Nanobody design against Streptomyces TolB

The target was the TolB protein from Streptomyces, possibly a single domain of it, and the binder was a 121-residue nanobody (VHH).

Target sequence: MADIDGSPATRVTHTAGDDLHPTWSPDGKYLAFNRADASGHSRLIRMRLSTLAQTAITASGSHDWAPDWSHGNRIAFSRVDSSGYARLYLVRPDGTGPHRITAARLNDKNPSWSPDGTRLVFTRGGADDGDPEHLFLVRADGTGLTQLTKSDSHDLEADWRP

Starting binder: QVQLVESGGGLVQAGGSLRLSCAASGRIFRPIVMGWFRQAPGKEREFVAVVIYLGGSIDYAHSVKGRFTISRDNAKNTVYLQMNSLKPEDTAVYYCAVLQIGPSGSLRSYWGQGTQVTVSS

Backbone model:
Amino acid sequence: MADIDGSPATRVTHTAGDDLHPTWSPDGKYLAFNRADASGHSRLIRMRLSTLAQTAITASGSHDWAPDWSHGNRIAFSRVDSSGYARLYLVRPDGTGPHRITAARLNDKNPSWSPDGTRLVFTRGGADDGDPEHLFLVRADGTGLTQLTKSDSHDLEADWRP
Amino acid sequence: QVQLVESGGGLVQAGGSLRLSCAASGRIFRPIVMGWFRQAPGKEREFVAVVIYLGGSIDYAHSVKGRFTISRDNAKNTVYLQMNSLKPEDTAVYYCAVLQIGPSGSLRSYWGQGTQVTVSS
């Protein structure tokens, strides 16, 4: 387990990349987000808000983004894995048990948990600019994949309004 | 960008009081946390007091609970730390910090340069 403290030395050694897509833990005491490194890869970081202490959730060298923290205390995110496609993954907030839940040769982006934490809505599209995008629904175990829209817009964003 | 300037530190006798101020300048878009941290010589930085905007909760380090009070003046973009019943172990450089979501959606943390607090016995 890697620790990141909030000391002035940590601020000085902070990566140049952006910290993006913050998502709150169910109790509001933590954030998770993705942080880019100098190579352009992105990993998930967890921050305790009362101390600003930071811990990596996913390994160095992974390419992970757009985390969403469920009320069931699981984090969904997008990963470019060995297939070269972005797939949806789940992980526990302590970084244990990462696993893939989608497998198509398409790019799955911006997952968002249903309020009860059992399903995800997300955007599926091709790798290229202008490729059509559609909203999809999937259960947390990867079953029940369902297309929700027929839109040919790449500006669709998946979200559950709690 | 946000710049933070702490003030109000100094030398005080044990049992005394100080009030620290942290003035924020620049654009604050979606603040998440504002608070105070401290670092004593030879020790790691520790949190002192924070306000978490979501839910409005305030947390204090156990060592200062009941003696220190954090407050805000949103009109002046200023956060305060009222420190009462000061002890020699409160001697440290005190830092203000802000965590926010900027206009691009980026999560940013900002730290001041610190203000020295020295509590003499």

Numbering is sequential along each chain and follows no antibody scheme. All structures and binding effects here, however plausible, were computed and not measured.

The site was largely hydrophobic, combining the target's strand residues L31, F33, M47 and L52 with loop residues such as P22, W24 and L49. The starting binder rested CDR1 and CDR2 against target W24, L31, L49 and S50, while framework residues F37, F47 and W111 covered the S50–L52 stretch. CDR3 reached target P22, L31, F33 and M47, and made polar contacts with D18 and D19. Each design was made from, and compared with, the best one so far, called the parent.

Design 1. I52L, L99I and L107I together were predicted to impair binding severely. In the parent, binder I52 in CDR2 lay against target L49, and L99 in CDR3 against M47. Binder L107 nestled against target D19, L31 and F33, with a backbone hydrogen bond to D19. The variant could not be placed reliably. These swaps moved only a side-chain branch, suggesting that shape mattered at one or more of the positions. The starting binder stayed the parent.

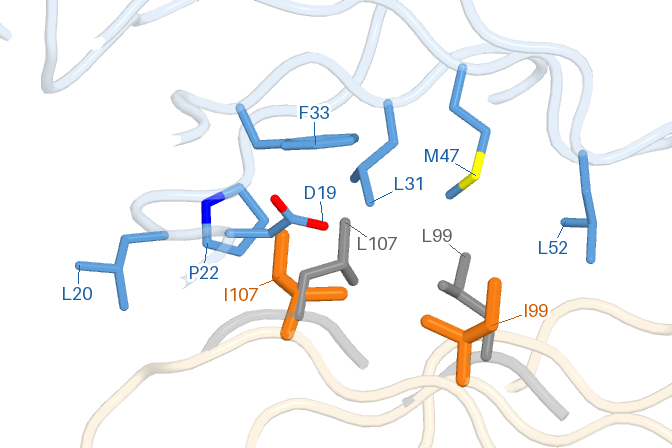
Binder L107I and L99I near target D19, L31, F33 and M47, with old side chains gray, new ones orange and target residues blue. These views use one predicted model apiece and draw its polar contacts as dashes; the text counts only contacts that most of the models share.

Design 2. With D59H in place, predicted binding fell steeply, and the edit was dropped. Binder D59 in CDR2 had touched target S50, whereas the histidine variant had no dependable bound structure. The bulkier ring or the lost negative charge may have been responsible.

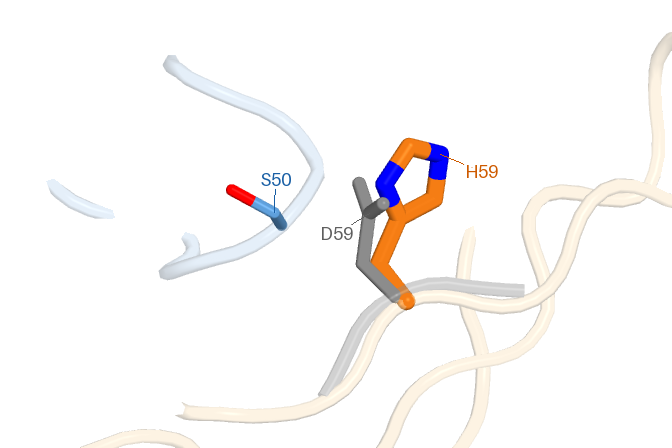
Binder D59H beside target S50, with the variant overlaid on the parent's pose.

Design 3. V33T, L54G and R108Y on the binder sent predicted binding far below the parent's. Binder V33 in CDR1 had contacted target L49, L54 in CDR2 had leaned on W24, and R108 in CDR3 had formed a salt bridge with D18. No convincing complex emerged. With a hydroxyl added, a side chain removed and a charge lost all at once, no single edit could be blamed. None was kept.

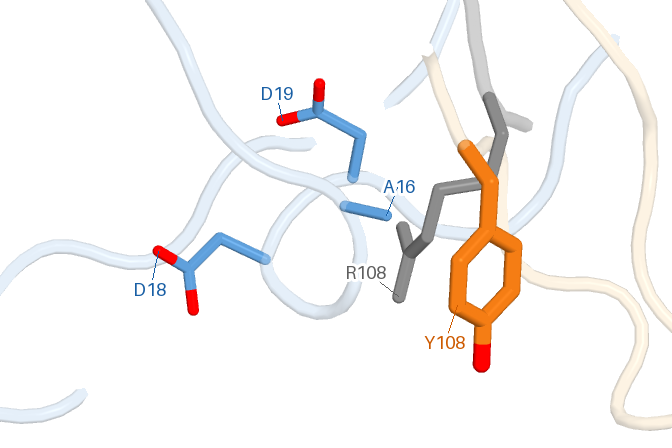
Binder R108Y with target A16, D18 and D19.

Design 4. The effect of L54R on predicted binding was favorable. Binder residue 54 lay against target W24 both before and after, so the contacts alone did not explain the gain. Arginine can stack its charged end on a tryptophan ring while tolerating solvent better than leucine, which may have helped. This became the parent.

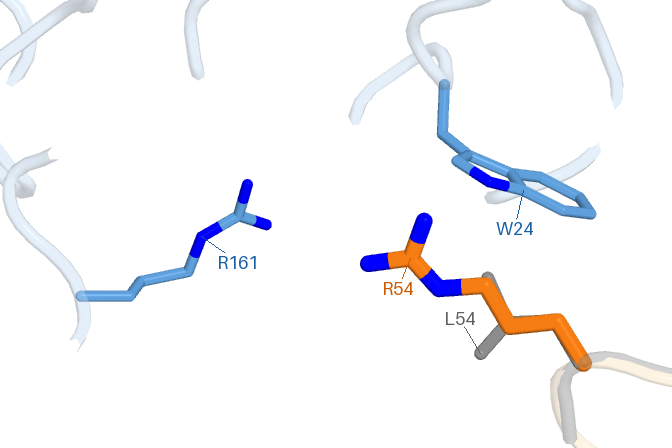
Binder L54R with target W24 and R161.

Design 5. In the R54S variant, the modelled interaction with the target was weakened. Where binder R54 had rested on target W24, serine only grazed W24 and G28. It was presumably too short to cover the ring, and R54 was retained.

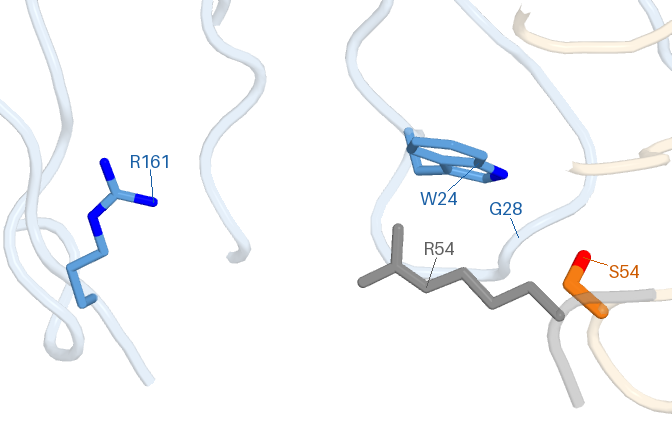
Binder R54S with target W24, G28 and R161.

Design 6. S109L was predicted to improve binding. Binder S109 in CDR3 had no consistent partner, but leucine reached target L52, which the framework's F37 and W111 had contacted from the start. Extending that hydrophobic cluster was a likely source of the gain. The edit was carried forward.

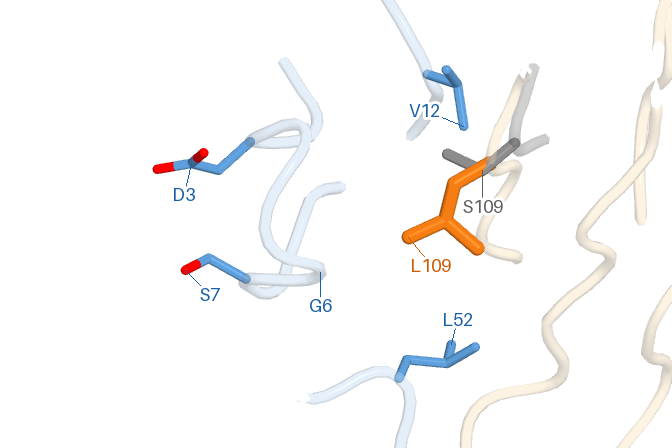
Binder S109L near target V12 and L52.

Design 7. With L109Y in place, predicted binding stayed about level. Tyrosine gave up the leucine's contact with target L52, settling against M47 and hydrogen-bonding to Q54. The binder shifted, bringing its L107 onto target P22. The gains and losses apparently canceled, and the parent kept L109.

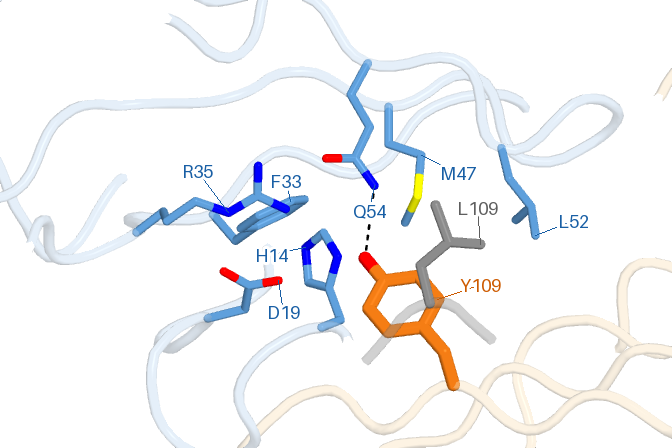
Binder L109Y with target M47, L52 and Q54.

Design 8. R108S on the binder left predicted binding essentially flat against the parent. Binder R108 had only a marginal contact with target D18 in this parent, and serine merely brushed T13. The original salt bridge therefore seemed dispensable by this stage. The parent was unchanged.

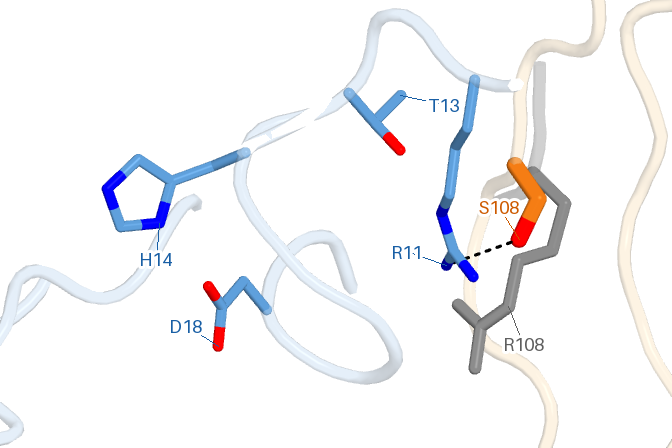
Binder R108S near target T13 and D18.

Design 9. The effect of I52Y and R108Y on predicted binding was strongly detrimental, and both were discarded. Binder I52 had sat against target L49, while R108 hardly reached D18. The variant gave no trustworthy pose. Since the arginine had been expendable in design 8, crowding of target L49 by the tyrosine at 52 was a reasonable suspicion, though neither edit was tested alone.

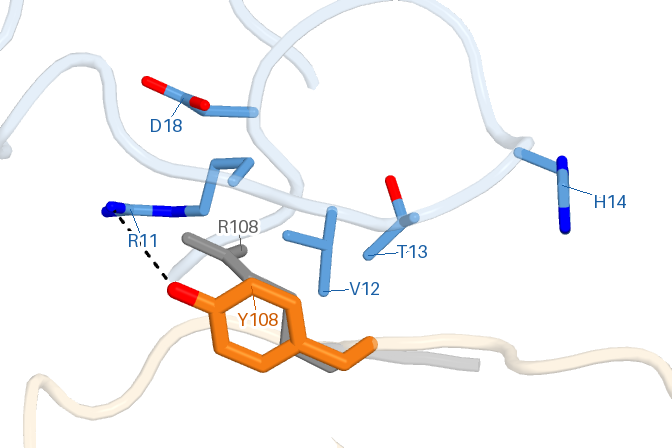
Binder R108Y with target R11, V12, T13, H14 and D18.

Design 10. In the variant carrying G55I and R108Y, the modelled interaction was strengthened. Binder G55 in CDR2 had lacked a steady contact, whereas isoleucine lay against target G28, where the absence of a side chain can leave room for a close approach. Binder Y108 lost the faint D18 contact and found no regular partner, while L107 gained target P22. Credit could not be divided, but Y108 was evidently tolerable, which added to the suspicion of I52Y in design 9. Both edits entered the parent.

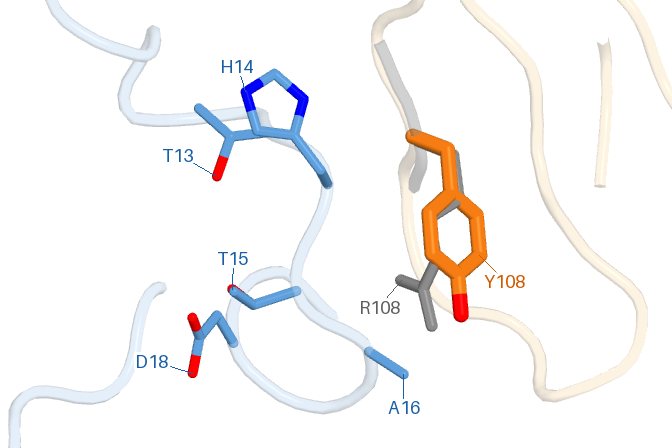
Binder R108Y with target T13, H14, T15, A16 and D18.

Design 11. V33T and I101M together were predicted to impair binding by a wide margin. Binder T33 replaced valine's packing on target L49 with a hydrogen bond to its backbone. In CDR3, I101 had spanned target P22 and W24, but methionine kept only P22. The pose moved, and binder L107 left target D19 to bond with the V12 backbone and lean on T13. The new hydrogen bonds apparently did not repay the lost packing and the D19 bond. Neither edit was adopted.

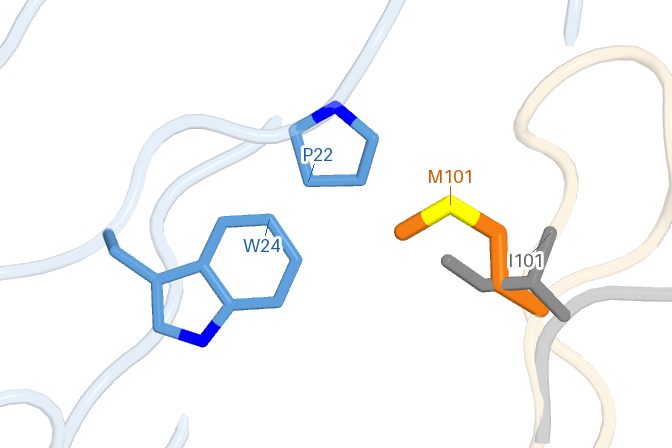
Binder I101M with target P22 and W24, the old binder overlaid on the new pose.

Design 12. With R54L and L109S in place, predicted binding fell sharply. These edits undid the gains of designs 4 and 6. Binder L54 still touched target W24, while S109 exchanged the L52 contact for hydrogen bonds to the side chain and backbone of T13. Those bonds were not enough to offset the double reversion, and the parent stood.

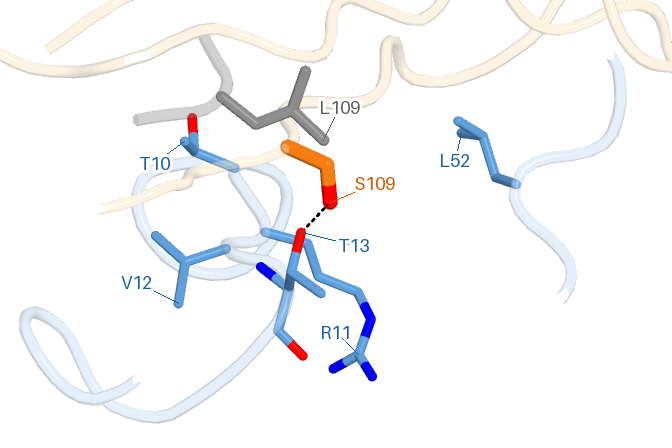
Binder L109S near target V12, T13 and L52.

Design 13. G56D, S104D and L109T on the binder raised predicted binding above the parent's. Binder residue 56 in CDR2 had no steady contact either way, and D104 in CDR3 just reached target A16 and G17, where serine had made no lasting contact. Binder T109 left target L52 and formed a backbone-to-backbone hydrogen bond with T13. Meanwhile binder L99 gained packing on target M47 and L52, and L107 lost its packing on D19 and P22. Threonine favors extended backbones and may have aided the pairing, but its share was not isolated. All three edits were kept.

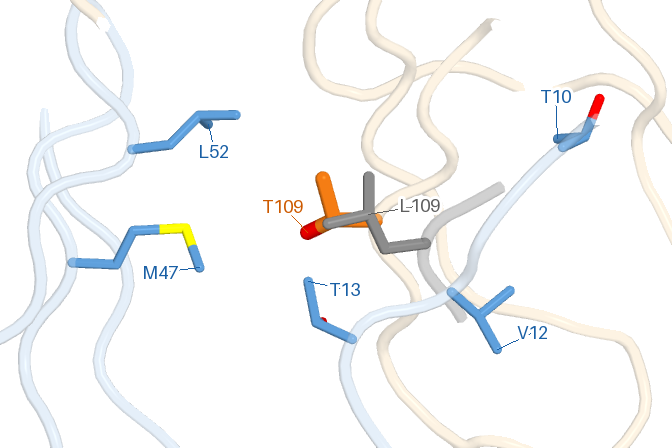
Binder L109T with target V12, T13, M47 and L52.

Design 14. The effect of T109W on predicted binding was heavily detrimental. Tryptophan contacted target V12, M47 and L52, but the backbone bond to T13 disappeared and the binder shifted. Binder L107 regained its packing on target D19 and P22, while L99 lost L52. The large ring seemed to disrupt a better arrangement despite its own hydrophobic contacts. T109 stayed.

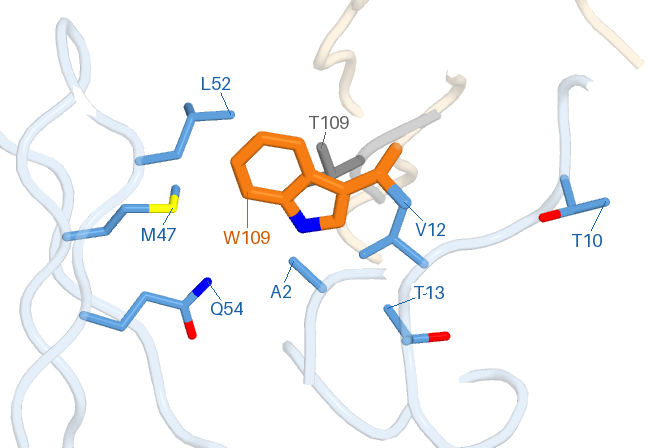
Binder T109W with target V12, T13, M47 and L52.

Design 15. In the variant with L99S, D104T and T109G, the modelled interaction was greatly weakened, and no reliable pose was found. Binder L99 had covered target M47 and L52, D104 had skimmed A16 and G17, and T109 had paired with T13. Serine probably left the hydrophobic patch uncovered and glycine may have loosened the pairing, though the effects could not be separated. The edits were rejected.

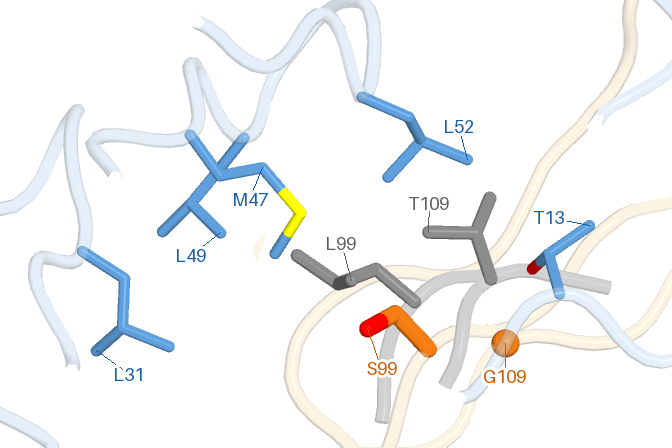
Binder T109G and L99S near target T13, M47 and L52.

Design 13 was the best overall, with a confidently modelled interface and predicted binding far above the start's. It carried L54R, G55I, G56D, S104D, R108Y and S109T.

Final binder: QVQLVESGGGLVQAGGSLRLSCAASGRIFRPIVMGWFRQAPGKEREFVAVVIYRIDSIDYAHSVKGRFTISRDNAKNTVYLQMNSLKPEDTAVYYCAVLQIGPDGSLYTYWGQGTQVTVSS

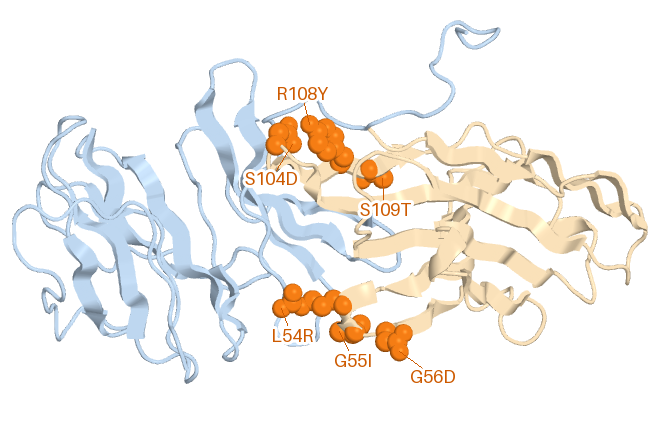
The final complex, with the target pale blue, the binder pale orange and side chains that differ from the start as orange spheres.

The predictions favored a binder that covered the target's hydrophobic patch with closely fitting side chains. In the final model, binder I32, V33 and I52 met target L49, L99 met M47 and L52, I101 met P22, and L107 met L31 and F33. Binder F37, F47, V50, D59 and W111 covered the S50–L52 stretch. Against target W24, arginine at binder position 54 was preferred to leucine or serine. Isoleucine at 55, against target G28, was supported only alongside another edit.

The favored design also made backbone hydrogen bonds, from binder L107 to target D19, T109 to T13 and W111 to R11, with Y108 and Y110 resting on target V12. Position 109 suited leucine or, in the final context, threonine, while 108 did not appear to need a positive charge. The predictions argued against histidine at 59, serine at 54 and tryptophan in place of T109. They also advised caution at 33, 52, 99, 101 and 107, where every design with an edit fared much worse, although those edits were only tried in combination.